A phenylalanine at the end of a helix lay at the centre of the modelled site on the target, a helix-turn-helix transcriptional regulator from Bacteroides. All three complementarity-determining regions (CDRs) of the starting nanobody touched it. Every structure, and every gain, loss or lack of change in binding, was computed rather than measured.

Target sequence: MDWNFISTVKRHVENNIDNQSFNVETLCSLMGMSRTSFYNKLKSLTDQAPADYIRLIRLEYAIRLLKEGEHNITEISEMTGFNDARYFRQVFKKHFNVSPSQYGKKIREHR

Starting nanobody: EVQLVESGGGVVQPGGSLRLSCVASRITISGNIMAWYRQTPGNQRDWLATIFGDDLTIYADSVKGRFTVSRDNAKNTVYLQMNSLRPEDTALYYCRDVLFNYWGQGTLVTVSS

Predicted structure:
Amino acid sequence: MDWNFISTVKRHVENNIDNQSFNVETLCSLMGMSRTSFYNKLKSLTDQAPADYIRLIRLEYAIRLLKEGEHNITEISEMTGFNDARYFRQVFKKHFNVSPSQYGKKIREHR
Amino acid sequence: EVQLVESGGGVVQPGGSLRLSCVASRITISGNIMAWYRQTPGNQRDWLATIFGDDLTIYADSVKGRFTVSRDNAKNTVYLQMNSLRPEDTALYYCRDVLFNYWGQGTLVTVSS
């Protein structure tokens, strides 16, 4: 049951991945839940606040786009709803300890 | 609740080897981005290595060539093989699910003659 909750959250975020106006309020509305109920359920399942969870899903999606190799870093930052490519690079490197371009290069070298 | 449990730490002489394990429960690590860190007293956790969902690996310069990260999806386990250990590798070693920020409790490695 809770597996379905998480997969539904991820689906909603991914369906709106490039929409910078997509936020916790929109997500709660799509889930048919109050902010309090949604926060409590998500926090209990993932130990993440909703805004942080949206950002993490965007980063996961960006990894997939980098792996496909069809888009440059600026395009990927826009396609995943980040403010700009510089902010995207900083957040990506903070989480993965490698820049998006370095990750893309390593993927191509290790087919 | 999600748990990551590290094991395999211990006391070893310089030049020795250890293999650390990180067993996950309540999540599947297949396809997940997992990382190893270490921490000495009074310092922040230092990143050592990351294994990506497609098993691509990256390493910090301080451990490159000596440490190898790997994964066994059937055992839901990530490994850190540590070779040519030095006294400066003495630390508490942590496993992490990078995207969802789950951490283990750590396993202590002591390298001393």
């Amino acid at each position: 049951m809770d597996w379905n909750f998480i997969s539904t959250v991820k689906r909603h975020v991914e369906n709106n991945i490039d929409n910078q106006s997509f936020n916790v309020e929109t997500l709660c509305s799509l889930m048919g839940m109050s902010r309090t109920s949604f926060y409590n359920k998500l926090k209990s399942l993932t130990d993440q606040a909703p805004a942080d969870y949206i950002r993490l899903i965007r980063l996961e999606y960006a990894i997939r786009l980098l792996k496909e190799g069809e888009h440059n870093i600026t395009e990927i930052s826009e396609m995943t709803g980040f403010n700009d490519a510089r902010y995207f690079r900083q957040v990506f490197k903070k989480h993965f300890n490698v820049s998006p371009s370095q990750y893309g290069k390593k993927i191509r070298e290790h087919r | 609740e999600v748990q990551l449990v590290e094991s395999g730490g211990g006391v070893v002489q310089p030049g020795g080897s250890l293999r650390l394990s990180c067993v996950a429960s309540r999540i599947t690590i297949s396809g997940n981005i997992m990382a190893w860190y270490r921490q000495t007293p009074g310092n922040q956790r230092d990143w050592l290595a990351t294994i990506f969902g497609d098993d691509l690996t990256i390493y910090a310069d301080s451990v490159k060539g000596r440490f190898t990260v790997s994964r066994d999806n059937a055992k839901n386990t990530v490994y850190l093989q540590m070779n040519s250990l030095r006294p400066e590798d003495t630390a508490l070693y942590y496993c992490r699910d990078v995207l969802f920020n789950y951490w283990g409790q750590g396993t202590l490695v002591t390298v001393s003659s």

Residues are numbered sequentially along each chain, not by an antibody scheme, making the central phenylalanine target Phe96.

The first variant carried Phe52→Tyr in CDR2, where the original ring rested against target Ile63, Phe96 and Tyr103. Given this edit, the binder was predicted to bind far worse than the starting design, which remained the current lead. No reliable pose emerged, but the added hydroxyl may have been hard to accommodate among these largely nonpolar neighbours.

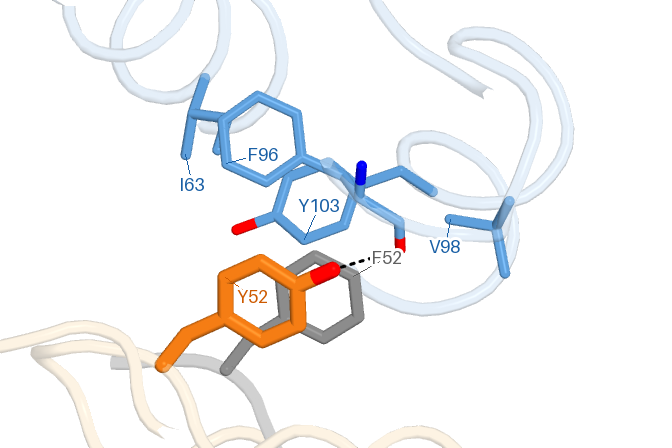
Phe52→Tyr, with the old side chain in gray, the new one in orange and target Ile63, Phe96, Val98 and Tyr103 in blue. Each close-up shows one of several predicted models, with close polar atoms joined by dashes; only those that persist from model to model count as bonds in the text.

Leu56→Val shortened a CDR2 side chain that touched target Tyr103, Lys106, Ile107 and His110. The predicted effect was neither stronger nor weaker binding, and leucine stayed. Valine lost only Tyr103, which gained a hydrogen bond from binder Asp54, perhaps in compensation.

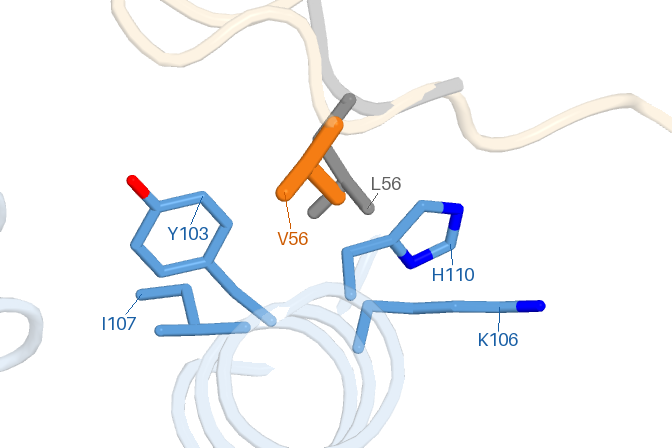
Leu56→Val beside target Tyr103, Lys106, Ile107 and His110.

Tyr102→His altered a CDR3 residue that grazed target Leu45 and Thr46. Carrying it, the modelled complex appeared as stable as the current lead, and the edit was not kept. Histidine made the same marginal contacts, suggesting that little depended on them. A new salt bridge between binder Asp54 and target Lys67 brought no evident net benefit.

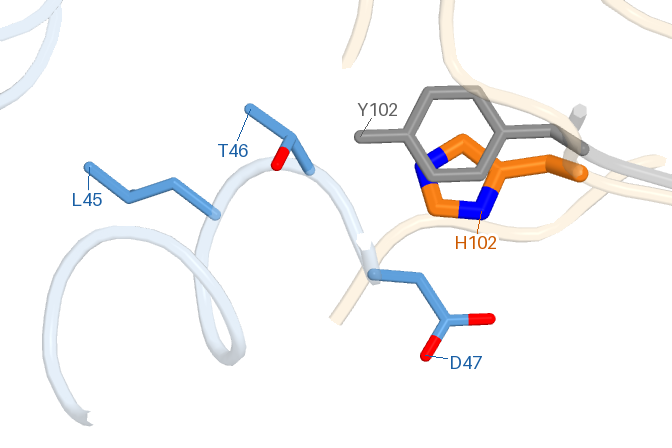
Tyr102→His beside target Leu45, Thr46 and Asp47.

Leu99→Ile reshaped a CDR3 side chain lying against target Leu56 and Glu60. After this edit, the binder was expected to bind tighter, and the variant became the current lead. Isoleucine touched target Glu60 and Phe96, while binder Phe100 reached target Ile6. Branching nearer the backbone may have improved the loop's fit.

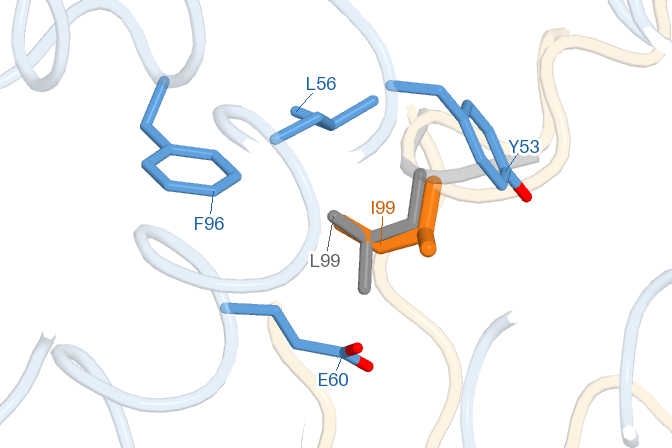
Leu99→Ile beside target Tyr53, Leu56, Glu60 and Phe96, with the old binder overlaid on the new pose.

Phe52→Tyr was next made alongside binder Ile99, with the phenylalanine still contacting target Ile63, Phe96 and Tyr103. The variant was predicted to bind far less avidly than the current lead and was dropped. It again could not be placed reliably, so the cost of burying a hydroxyl remained an inference.

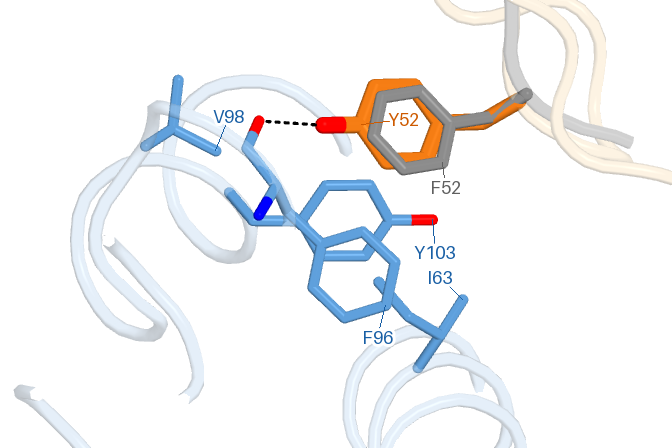
Phe52→Tyr beside target Ile63, Phe96, Val98 and Tyr103.

Ile58→Phe enlarged a CDR2 residue that touched target Val98 and Lys106. Given this edit, the binder was predicted to bind better, and it became the current lead. The ring kept both contacts and added target Gln102 and Tyr103, although binder Leu56 lost Tyr103. Hydrogen bonds formed from binder framework Tyr37 to target Asn97 and from the binder's Thr57 backbone to target Lys106. The broad aromatic face probably covered this patch more fully.

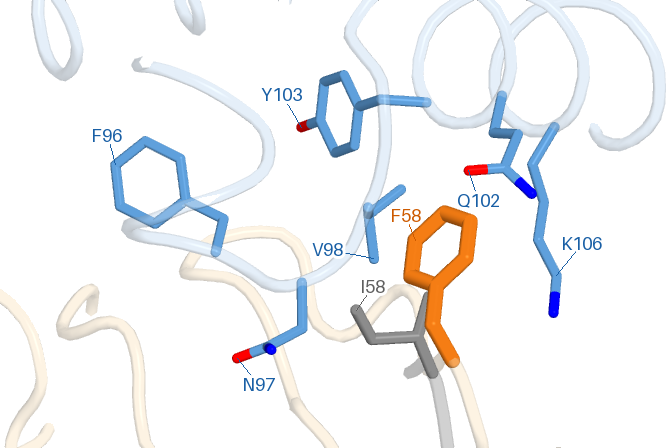
Ile58→Phe beside target Val98, Gln102, Tyr103 and Lys106.

Ile99→Met replaced a CDR3 residue that now touched target Leu56, Glu60 and Phe96 and made a backbone hydrogen bond to Gln48. The computed effect was stronger binding, and the edit was carried forward. Methionine retained only target Leu56 and Glu60, while binder Ile27 gained contact with target Trp3. The local contacts did not explain the improvement, though a flexible side chain may have let the binder settle better.

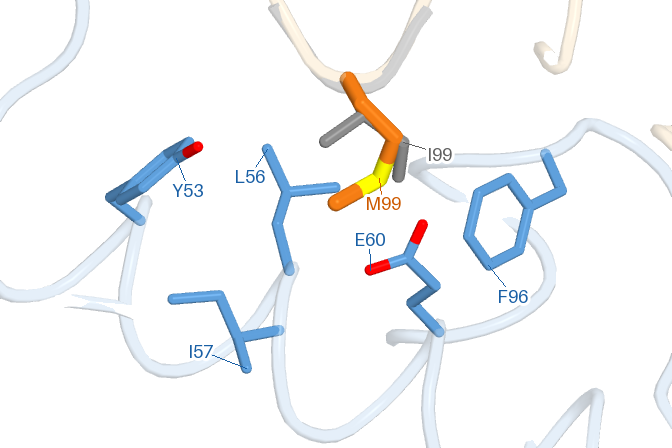
Ile99→Met beside target Tyr53, Leu56, Ile57, Glu60 and Phe96.

Phe58→Leu removed the CDR2 ring spanning target Val98, Gln102, Tyr103 and Lys106. Carrying this edit, the modelled complex appeared far less stable than the current lead, so phenylalanine stayed. Leucine missed target Gln102, and the hydrogen bonds from binder Asp54 and Thr57 disappeared, although Asp54 gained a salt bridge with target Lys67. The ring apparently supported neighbouring contacts as well as its own.

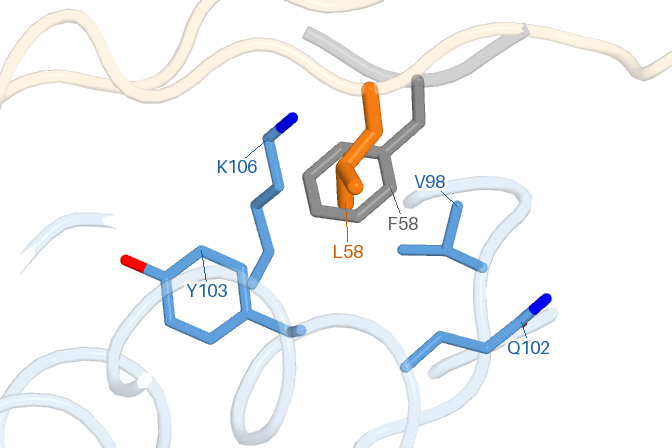
Phe58→Leu beside target Val98, Gln102, Tyr103 and Lys106.

Met99→Asp changed the CDR3 residue resting on target Leu56 and Glu60. After this edit, the binder was expected to bind more loosely, and methionine was retained. Aspartate brought a negative charge close to target Glu60, and binder Asn101 lost its hydrogen bond to target Asp47. Repulsion and lost nonpolar packing were the likely causes.

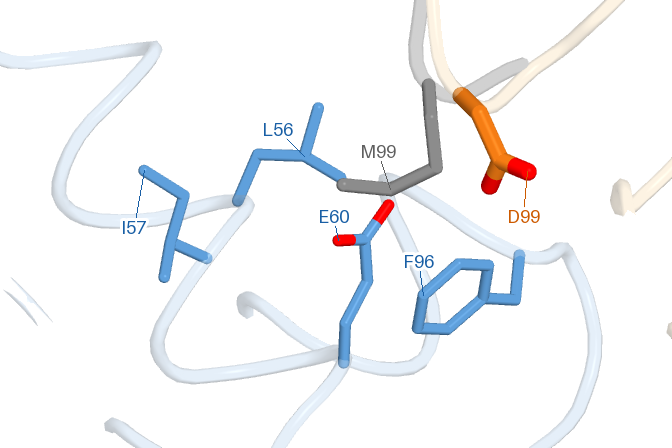
Met99→Asp beside target Leu56, Ile57, Glu60 and Phe96.

Phe58→Ser put a small polar residue where the CDR2 ring met target Val98, Gln102, Tyr103 and Lys106. The variant was predicted to bind far less avidly than the current lead and was discarded. Serine reached only target Val98, and the binder's framework lost the Tyr37 hydrogen bond to target Asn97 and the Trp47 contact with target Val98. Serine was probably too small to span the patch.

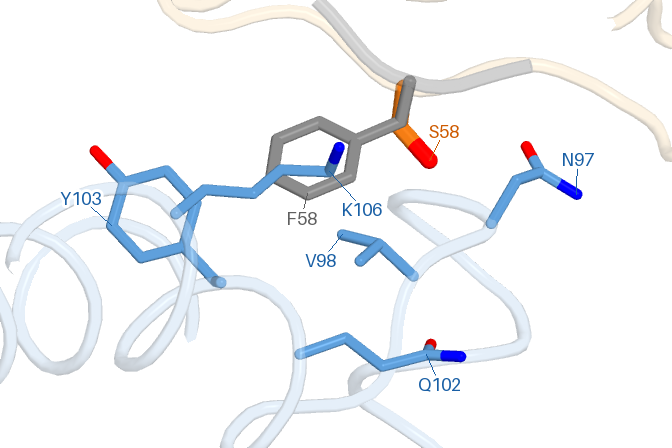
Phe58→Ser beside target Asn97, Val98, Gln102, Tyr103 and Lys106.

Leu56→Ile moved the branch of the CDR2 side chain touching target Lys106, Ile107 and His110. Given this edit, the binder was predicted to bind no differently, and the current lead stood. Isoleucine kept all three contacts. Together with the valine variant, this suggested tolerance for different aliphatic shapes.

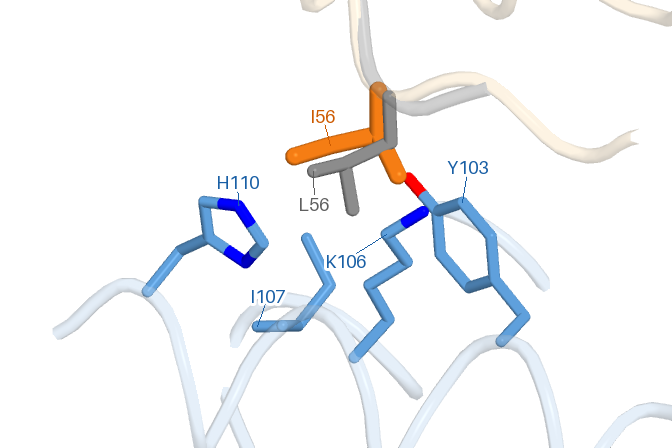
Leu56→Ile beside target Tyr103, Lys106, Ile107 and His110.

Ile27→Thr made a CDR1 residue lying on target Trp3 smaller and more polar. The expected effect was neither stronger nor weaker binding, and isoleucine was kept. Threonine had no lasting contact with the target, implying that the packing against Trp3 contributed little.

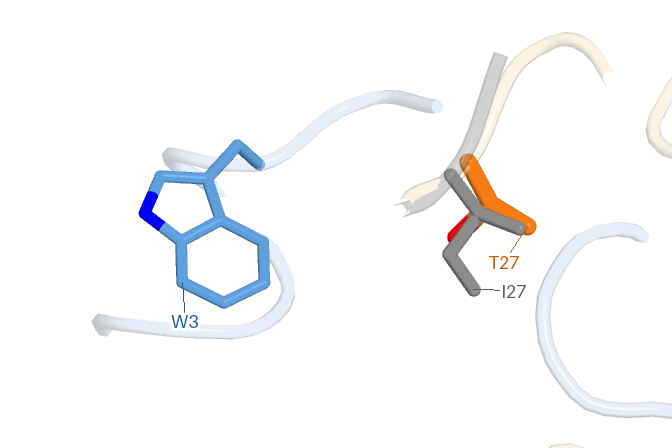
Ile27→Thr beside target Trp3.

Val98→Met lengthened a CDR3 side chain that touched target Phe96. Carrying it, the modelled complex appeared more stable than the current lead, which it replaced. Methionine lay against target His95 and Phe96 and made a backbone hydrogen bond to His95. Binder Asn101 traded its hydrogen bond to target Asp47 for a backbone pairing with Thr46, and binder Tyr102 bonded to the backbone of target Ser44. The longer side chain may have reseated CDR3, outweighing lost contacts near the target's N-terminus.

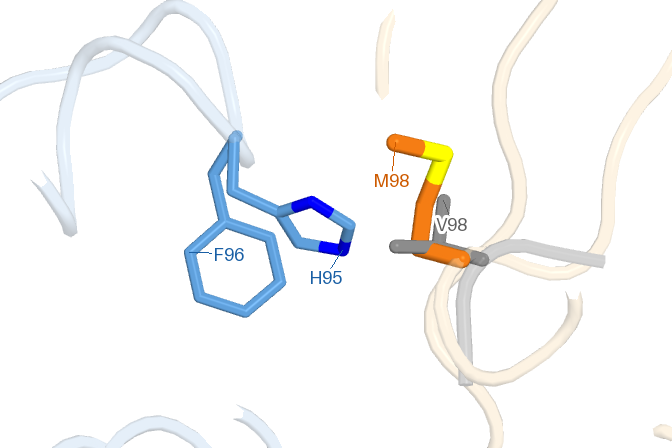
Val98→Met beside target His95 and Phe96.

Phe52→Tyr was then made with the CDR2 ring surrounded by target Ile63, Phe96, Val98 and Tyr103. After this edit, the binder was expected to bind far more loosely, and the current lead was unchanged. Tyrosine kept only Ile63 and Tyr103. Target Phe96 also lost its contact with binder Met98 and its backbone hydrogen bond with binder Thr50, suggesting that the hydroxyl disrupted the centre of the site.

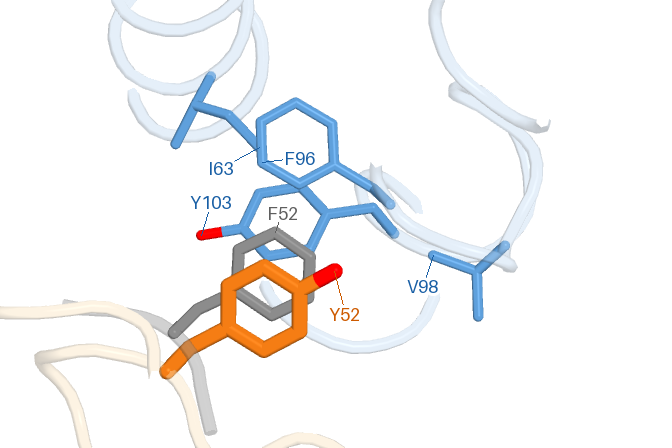
Phe52→Tyr beside target Ile63, Phe96, Val98 and Tyr103.

Phe58→Leu was made alongside binder Met98, replacing the ring that lay across target Val98, Gln102, Tyr103 and Lys106. The variant was predicted to bind far less avidly than the current lead and was not kept. No dependable pose was available to explain this, but it again suggested that hydrophobicity alone could not substitute for the ring.

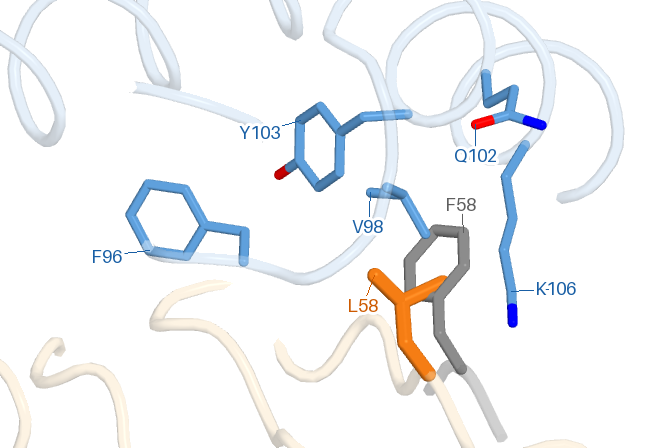
Phe58→Leu beside target Phe96, Val98, Gln102, Tyr103 and Lys106.

Asp54→Ile replaced a CDR2 carboxylate that lay against target Lys67 and hydrogen-bonded to target Tyr103. Given this edit, the binder was predicted to bind far worse, so aspartate stayed. Isoleucine found no consistent partner, and binder Thr50 lost its bond to the target Phe96 backbone. New contacts from binder Leu56 and Tyr102 apparently could not make up for the lost polar interactions.

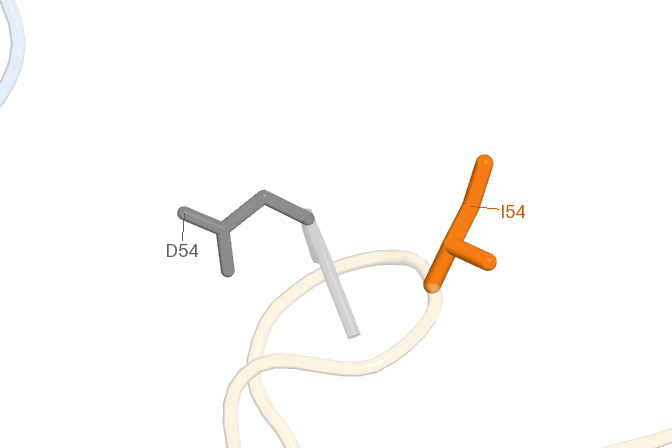
Asp54→Ile, with the old binder overlaid on the new pose and no target residue near enough to draw.

The best design overall carried Ile58→Phe, Val98→Met and Leu99→Met, the last reached by way of isoleucine. Its interface was modelled with confidence, and it was predicted to bind far better than the starting nanobody.

Final sequence: EVQLVESGGGVVQPGGSLRLSCVASRITISGNIMAWYRQTPGNQRDWLATIFGDDLTFYADSVKGRFTVSRDNAKNTVYLQMNSLRPEDTALYYCRDMMFNYWGQGTLVTVSS

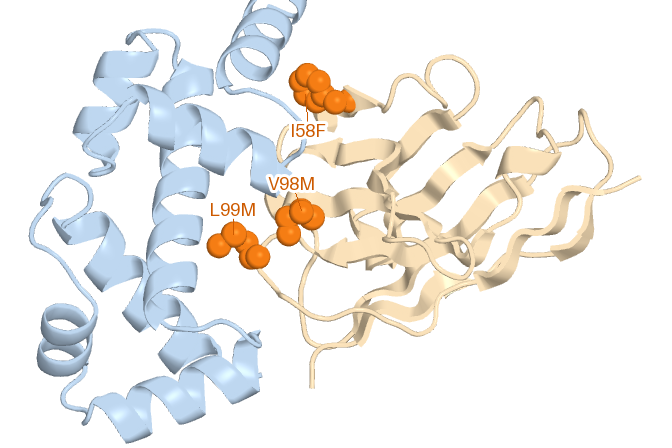
The final complex, with the target in pale blue, the binder in pale orange and side chains that differ from the start as orange spheres.

The predictions favored a binder that surrounded target Phe96 and the adjoining helical surface with well-fitted nonpolar side chains. In CDR2, this meant phenylalanine at binder positions 52 and 58, with aspartate at 54 to meet target Lys67 and Tyr103. In CDR3, it meant methionine at 98, against target His95 and Phe96, and at 99, against target Leu56 and Glu60. Binder positions 27, 56 and 102 tolerated the edits tried. The predictions argued against a ring hydroxyl at 52, a smaller nonaromatic residue at 58, a nonpolar replacement such as isoleucine at 54, and a negative charge at 99 beside target Glu60.